A tyrosine flanked by an aspartate and an arginine sits on a strand of the archaeal protein PurS, a subunit of phosphoribosylformylglycinamidine synthase. Together with a neighboring strand, nearby loops and a helix, it forms the site considered here for a 115-residue nanobody. All structures are models, and each effect on binding is calculated rather than measured.

The target sequence is: MARAVPSWRGCYRERRRREWGGVSAVRYVATVYVRLKPGYSDPEGETTARALQGLGYRVIEVRASKAYEVTLEADSREEAEAAVDEMCRRLLTNPTKDDYRFEIRELR

The starting nanobody is: QVQLVESGGGLVQAGGSLRLSCAASGFTVSGAAIYWYRQAPGKEREWVAAISGYTGSPEYADSVKGRFTISRDNAKNTVYLQMNSLKPEDTAVYYCYVFGRPAYWGQGTQVTVSA

In silico complex, binder last:
């Protein structure tokens, strides 16, 4: 079954033509949370847990995670959400090893 | 409150098919990434498939590519896992999962594939 490549590449040329003025795009901030899937080894978390235990804390487990704050322009909230989801799948995460979620808000 | 309820598991012969359902409440499936995991007896829980909450794009573990298809029905707030060409090594409890604080897991549904 043929799969279409997401068409985000077309936006580069259209964005260039629109930079000359007029209508301002809406700005959004996405907070993206990323962590390893359950069951994957997390050496950073394991090392941190041992250090905390060595300090006397009753730590059972530490799992490290990452957050990105992405500021972007889009014509609508729906477009911003689609773009951030694509960024996650293409760059910000490894879909095989990571889980992610994000929250988006509009900048005033 | 977030809840995930799996159904559709059962006993099937190798080469057969099953369709699992994950009914969600307390959130909208179109606004979250939803994952299927499985756990065979004595083994670690492993990722099987995911569907993006916003674009609906699927991803699969290598061991199930071409045999399993993840999909969703936004009107029913439900995610599906169509499992074809089942093998005995697919025998496991299948869980759906959504990333959160806390993380939310369903109760699981047993899939047993006999040789």
């Amino acid at each position: 079954m043929a799969r279409a490549v997401p068409s985000w590449r077309g936006c580069y040329r259209e964005r260039r033509r629109r930079e000359w003025g007029g209508v301002s795009a809406v700005r959004y901030v996405a907070t993206v949370y990323v962590r390893l899937k359950p069951g994957y080894s997390d050496p950073e978390g394991e090392t941190t847990a041992r250090a905390l235990q060595g300090l006397g804390y009753r730590v059972i487990e530490v799992r490290a995670s990452k957050a990105y704050e992405v500021t972007l322009e889009a014509d609508s909230r729906e477009e911003a959400e689609a773009a951030v989801d694509e960024m996650c799948r293409r760059l910000l995460t490894n879909p095989t090893k990571d889980d992610y979620r994000f929250e988006i808000r509009e900048l005033r | 409150q977030v809840q995930l309820v799996e159904s559709g598991g059962g006993l099937v012969q190798a080469g057969g098919s099953l369709r699992l359902s994950c009914a969600a409440s307390g959130f909208t499936v179109s606004g979250a990434a939803i994952y299927w995991y499985r756990q065979a007896p004595g083994k670690e829980r492993e990722w099987v498939a995911a569907i993006s909450g916003y674009t609906g794009s699927p991803e699969y573990a290598d061991s199930v590519k071409g045999r399993f298809t993840i999909s969703r029905d936004n009107a029913k707030n439900t995610v599906y896992l169509q499992m074809n060409s089942l093998k005995p090594e697919d025998t496991a409890v299948y869980y759906c999962y959504v990333f959160g604080r806390p993380a939310y897991w369903g109760q699981g549904t047993q899939v047993t594939v006999s040789a």

Numbering runs sequentially along each chain, not by an antibody scheme. Every variant is built on the baseline, the best design so far, and compared with it. Changes always refer to the nanobody, whose binding loops are CDR1, CDR2 and CDR3. The starting design has no reliable pose on the target, so its contacts are unknown.

What does Y97W do, enlarging an aromatic side chain in CDR3?

Result: The change is computed to be unfavorable. The pose remains uncertain, so no contact explains the drop.

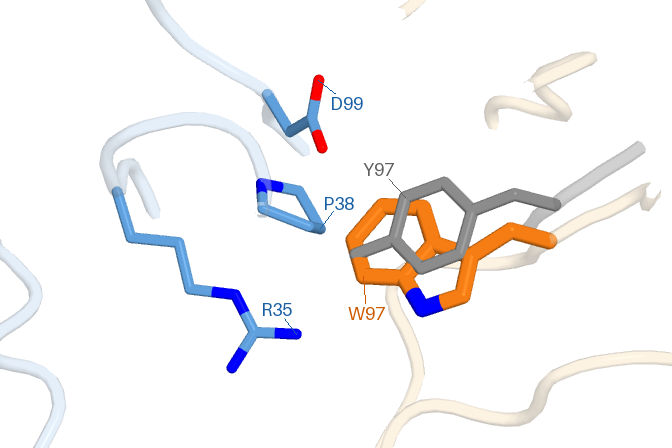
Y97W is shown with the target's Arg35, Pro38 and Asp99, with the old side chain gray, the new one orange and target residues blue, as in all close-ups. Here and below, any dashes link polar atoms that lie close in one sampled model; the text follows the consensus of the predictions, so the two can differ.

How does Y35M/E59Q fare, replacing a CDR1 ring with a flexible chain and removing a negative charge from CDR2?

Result: This pair is computed to be unfavorable. No dependable pose emerges, and the two effects cannot be separated.

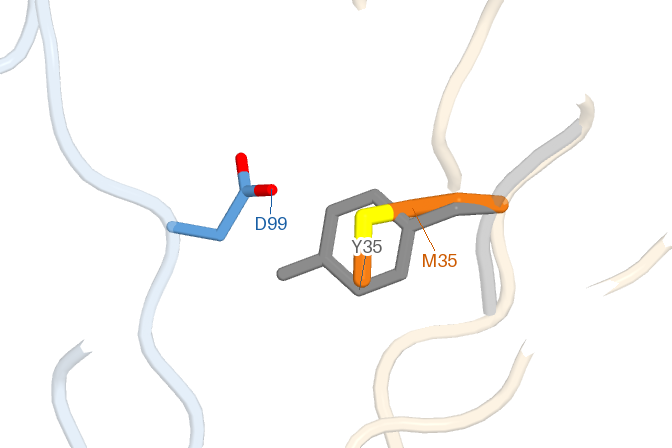
Y35M is shown with the target's Asp99, the old binder overlaid on the new pose.

What about Y35K/G100D, which puts a positive charge in CDR1 and a negative one in CDR3?

Result: The computed effect is unfavorable. With the nanobody's placement still unclear, neither charge can be singled out.

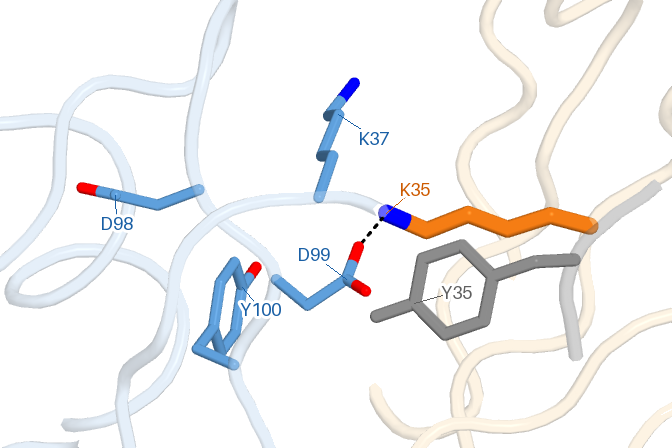
Y35K is shown with the target's Lys37, Asp98, Asp99 and Tyr100.

What happens with Y35M alone, leaving the nanobody's Glu59 in place?

Result: It too is computed to be unfavorable, again without a trustworthy pose. Methionine is a setback here even without E59Q.

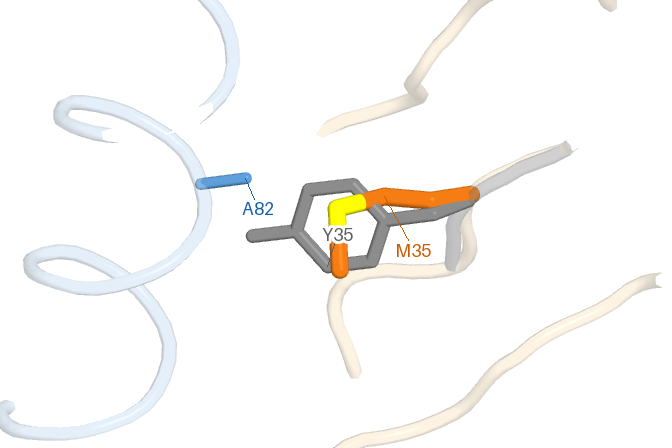
Y35M is shown with the target's Ala82, the old binder overlaid on the new pose.

How does CDR2 take T55L/P58W, which swaps a small polar residue and a rigid proline for larger hydrophobic ones?

Result: The variant is computed to be unfavorable. Its pose is too uncertain to suggest why.

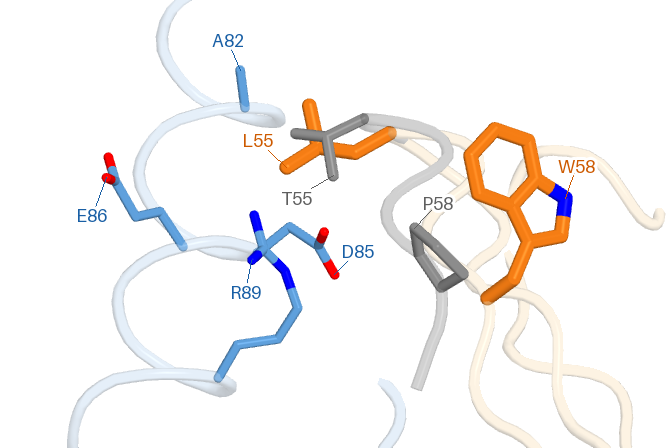
T55L and P58W are shown with the target's Ala82, Asp85, Glu86 and Arg89.

What comes of Y54I, trading a CDR2 ring and its hydroxyl for a branched hydrocarbon?

Result: Isoleucine is computed to be unfavorable, and there is still no settled interface to interpret.

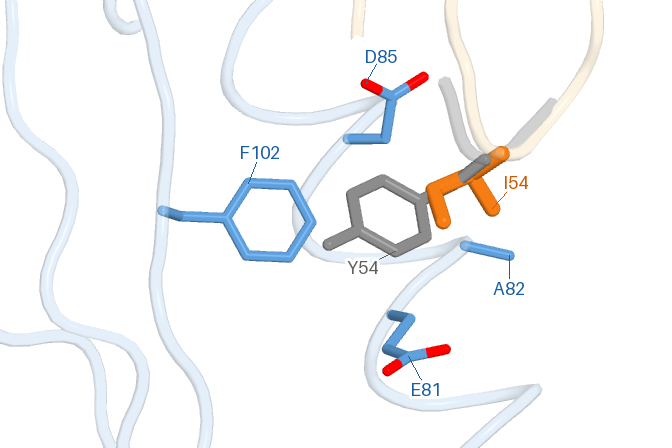
Y54I is shown with the target's Glu81, Ala82, Asp85 and Phe102.

What does F99D do, turning a hydrophobic CDR3 ring into a short acid?

Result: The calculation comes out unfavorable. The pose stays unresolved, and the starting design remains the baseline.

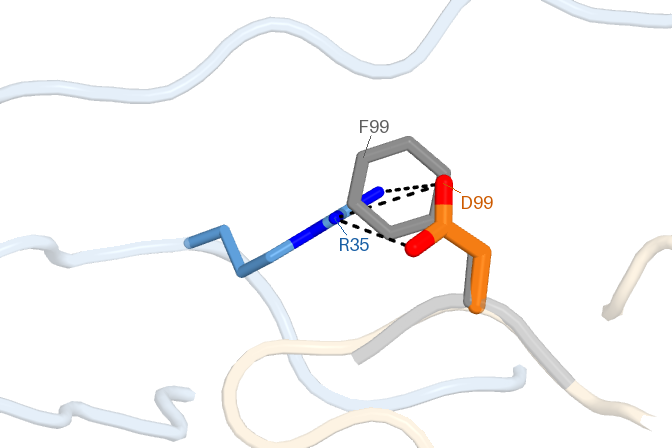
F99D is shown with the target's Arg35, the old binder overlaid on the new pose.

How does G100M fare, giving a CDR3 glycine a long nonpolar side chain?

Result: The change is computed to be favorable, and Met100 enters the baseline. The model now has a usable pose, in which the methionine only grazes the target's Arg101. So light a touch hardly explains the gain. Replacing glycine may instead restrict the shapes the loop can take.

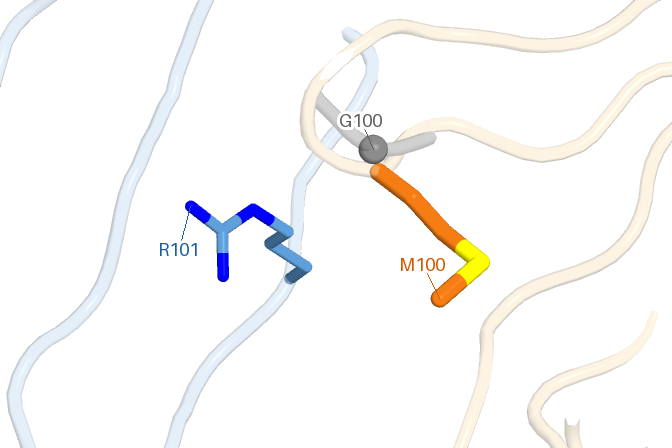
G100M is shown with the target's Arg101.

What follows from A33N/S57W? In CDR1, Ala33 just brushes the target's Tyr100, while in CDR2, Ser57 rests against the target's Arg89.

Result: The pair is computed to be strongly favorable, and both changes carry forward. The nanobody's Asn33 lies against the target's Tyr100 and hydrogen-bonds to its backbone, while Trp57 keeps the contact with Arg89. An amide suits the exposed backbone of a strand, and a broad ring can cover an arginine. Either or both may account for the gain.

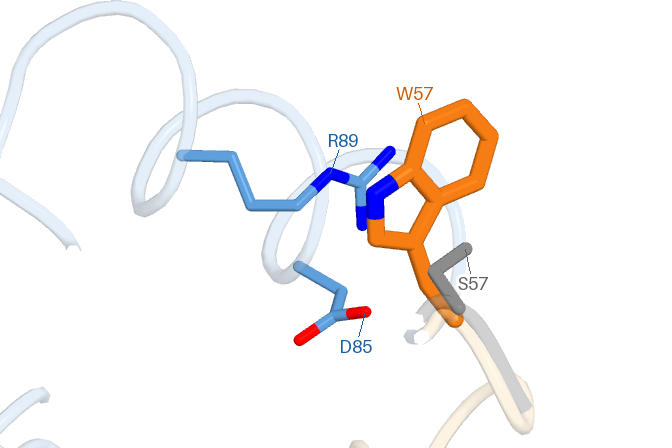
S57W is shown with the target's Asp85 and Arg89.

What does CDR1 make of A32N/Y35E? The nanobody's Ala32 has no lasting target contact, and its Tyr35 lies against the target's Asp99 and hydrogen-bonds to the backbone of Tyr100.

Result: This variant is computed to be favorable and becomes the baseline. Asn32 hydrogen-bonds to the target's Arg101. Glu35 forms a salt bridge with the target's Lys37, though it also sits near the like-charged Asp99. The nanobody's Tyr97 switches its hydrogen bond from the target's Arg35 to Asp99. The new polar pairings plausibly outweigh the repulsion and the lost backbone bond, but neither change is tested alone.

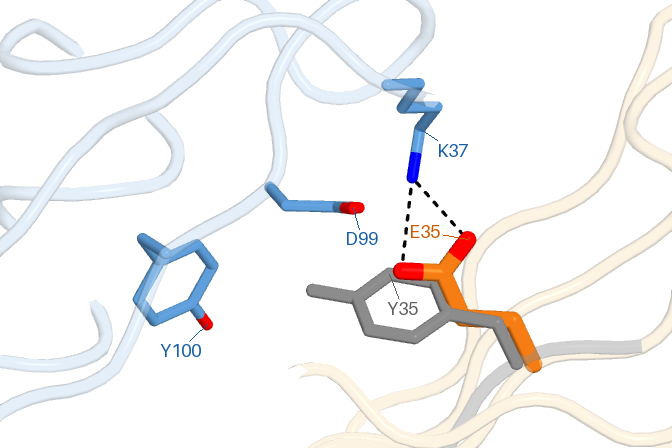
Y35E is shown with the target's Lys37, Asp99 and Tyr100.

What is the effect of Y97N? This CDR3 tyrosine leans on the target's Pro38 and hydrogen-bonds to Asp99.

Result: The change is computed to be strongly unfavorable, and the model no longer places the nanobody reliably. Asparagine can form hydrogen bonds, but it probably lacks the reach and flat surface to serve both partners.

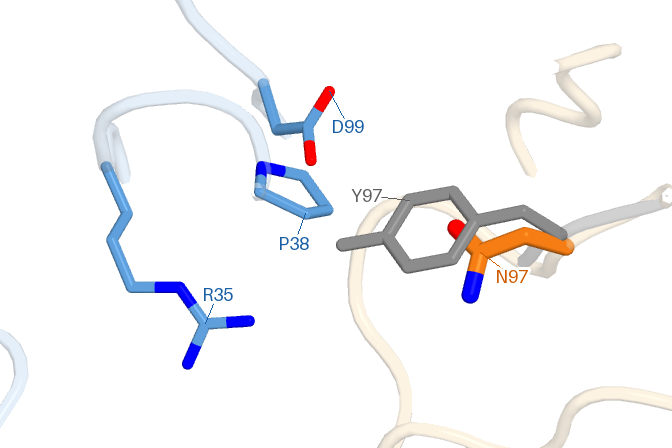
Y97N is shown with the target's Arg35, Pro38 and Asp99, the variant overlaid on the earlier design's pose.

How does N32P/S52G fare? Asn32 in CDR1 hydrogen-bonds to the target's Arg101, and Ser52 in CDR2 to the target's Asp85.

Result: The computed effect is strongly unfavorable. Pro32 makes no persistent contact, and Gly52 scarcely reaches Asp85. The nanobody's Tyr54 also loses its contact with the target's Tyr100 and its bond to the Phe102 backbone. New packing appears, Tyr54 on the target's Glu81 and Tyr97 on Asp99, but evidently does not compensate. The lost hydrogen bonds are a likely cause, and proline and glycine may also reshape the loops.

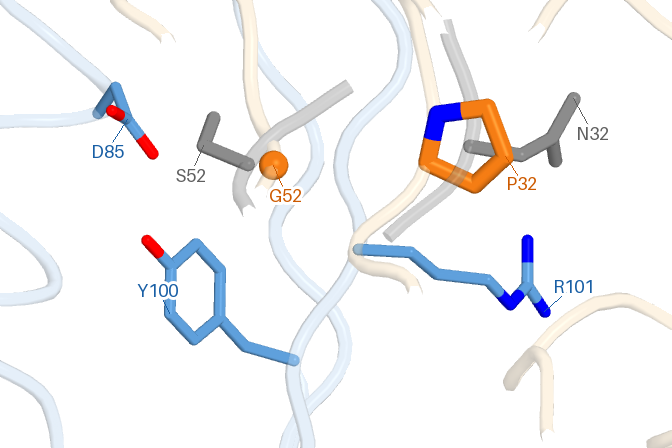
S52G and N32P are shown with the target's Asp85, Tyr100 and Arg101.

What happens with W57S/F99W? Trp57 covers the target's Arg89. Phe99 in CDR3 nestles among the target's Arg35, Asp99, Tyr100 and Arg101, and its backbone hydrogen-bonds to that last residue.

Result: The pair is computed to be about neutral, so the baseline stands. Ser57 both touches and hydrogen-bonds to Arg89. Trp99 keeps all four packing partners and adds the target's Tyr33 and Val34, but the backbone bond is gone. Elsewhere, the nanobody's Glu59 gains a salt bridge with Arg89, and Tyr97 a hydrogen bond to Arg35. Both changes may be tolerated, or a gain from one may hide a loss from the other.

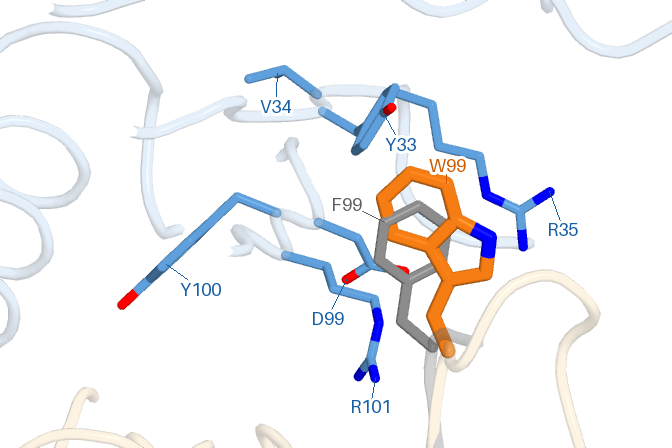
F99W is shown with the target's Tyr33, Val34, Arg35, Asp99, Tyr100 and Arg101.

What about W57D/F99K, which places an acid where Trp57 meets the target's Arg89 and a base where Phe99 meets the two strands?

Result: These charges are computed to be strongly unfavorable, and the pose becomes unreliable. Aspartate might have paired with Arg89, but lysine would bring positive charge near the target's Arg35 and Arg101. That repulsion and the loss of two rings are plausible causes, with no way to apportion them.

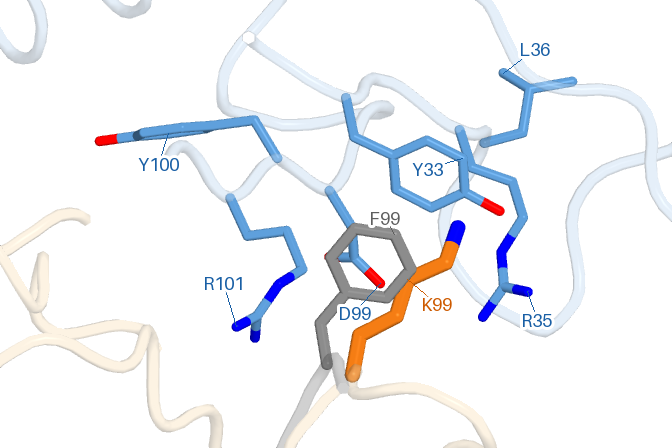
F99K is shown with the target's Tyr33, Arg35, Leu36, Asp99, Tyr100 and Arg101, the variant overlaid on the earlier design's pose.

How does S52W/F99H turn out? It replaces the serine bonded to the target's Asp85 and the phenylalanine lying across the target's strands.

Result: The variant is computed to be strongly unfavorable and has no dependable pose. Tryptophan may be too bulky for the serine's place, and the smaller, more polar histidine may pack less well than phenylalanine. Either could be responsible.

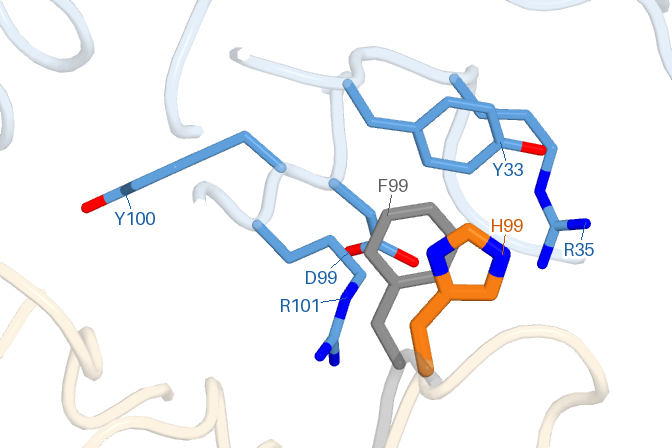
F99H is shown with the target's Tyr33, Arg35, Asp99, Tyr100 and Arg101, the variant overlaid on the earlier design's pose.

What does E35Y/W57S do, restoring two starting residues? Glu35 pairs with the target's Lys37 while lying near Asp99, and Trp57 rests on the target's Arg89.

Result: The reversal is computed to be unfavorable. Tyr35 regains its contact with Asp99 and its bond to the target's Tyr100 backbone, and Ser57 still touches Arg89. The nanobody's Tyr37 now meets Lys37, but the salt bridge is gone. Asn32 loses its bond to the target's Arg101, and Tyr97 switches back from Asp99 to Arg35. Since W57S also appears in a neutral variant, losing Glu35 may matter more, although F99W could have masked a cost there.

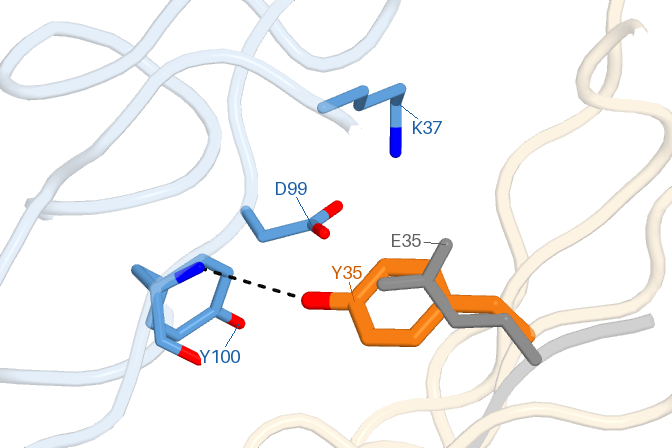
E35Y is shown with the target's Lys37, Asp99 and Tyr100.

What comes of T55L/Y97W? Thr55 in CDR2 sits against the target's Ala82 and Asp85 and hydrogen-bonds to the latter, while Tyr97 links the target's Pro38 and Asp99.

Result: The pair is computed to be strongly unfavorable, leaving the pose uncertain. Each change removes a hydroxyl that bonds to an aspartate and adds bulk, which may explain the loss. Y97W alone was also unfavorable in the starting design, though without a reliable pose.

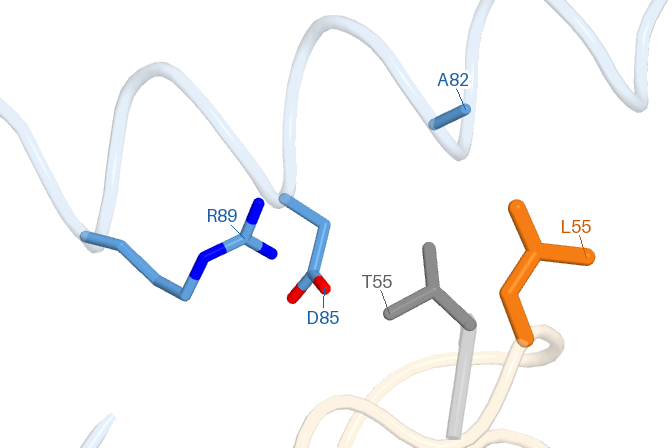
T55L is shown with the target's Ala82, Asp85 and Arg89, the variant overlaid on the earlier design's pose.

The best design overall carries A32N/A33N/Y35E/S57W/G100M. It is computed to be far more favorable than the start, and its interface is predicted with confidence.

Its sequence is: QVQLVESGGGLVQAGGSLRLSCAASGFTVSGNNIEWYRQAPGKEREWVAAISGYTGWPEYADSVKGRFTISRDNAKNTVYLQMNSLKPEDTAVYYCYVFMRPAYWGQGTQVTVSA

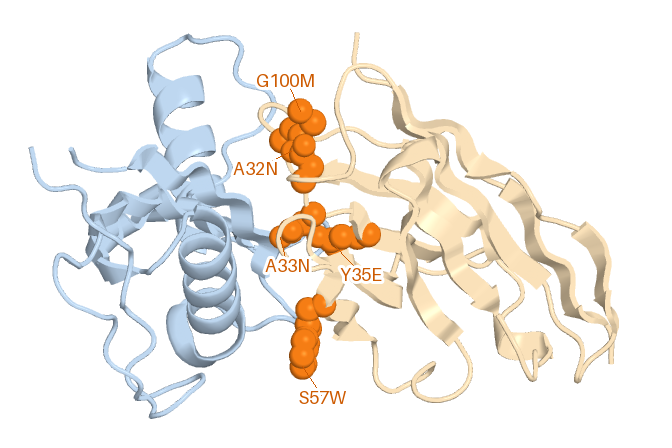
The whole final complex is shown with the target pale blue, the binder pale orange and the side chains that differ from the start as orange spheres.

Along the target's strands, the predictions favor a large hydrophobic ring at nanobody position 99, surrounded by polar partners. Phenylalanine serves, and tryptophan appears tolerated alongside W57S. Asparagines at 32 and 33 bond to the target's Arg101 and Tyr100 backbone, and glutamate at 35 pairs with Lys37. Tyrosine at 97 spans the target's Pro38 and Asp99. Methionine at 100 is favored over glycine despite making no steady contact in the final model.

Toward the target's helix, the predictions favor small hydroxyl side chains at 52 and 55 to bond with Asp85. Tyrosine at 54 connects that helix to the target's Tyr100 and Phe102. Tryptophan at 57 covers Arg89, although it is not shown to be essential. The nanobody's framework residues Tyr37, Trp47 and Trp105, along with Glu59, add packing against the target's loops, and its Arg101 rests on the target's Tyr33.

The predictions argue against asparagine or tryptophan at 97, charged residues or histidine at 99, methionine or lysine at 35, and isoleucine at 54. They also disfavor proline at 32 and giving up the hydroxyls at 52 and 55. Many of these warnings rest on paired changes or uncertain poses, and whether any of these designs really binds is unknown.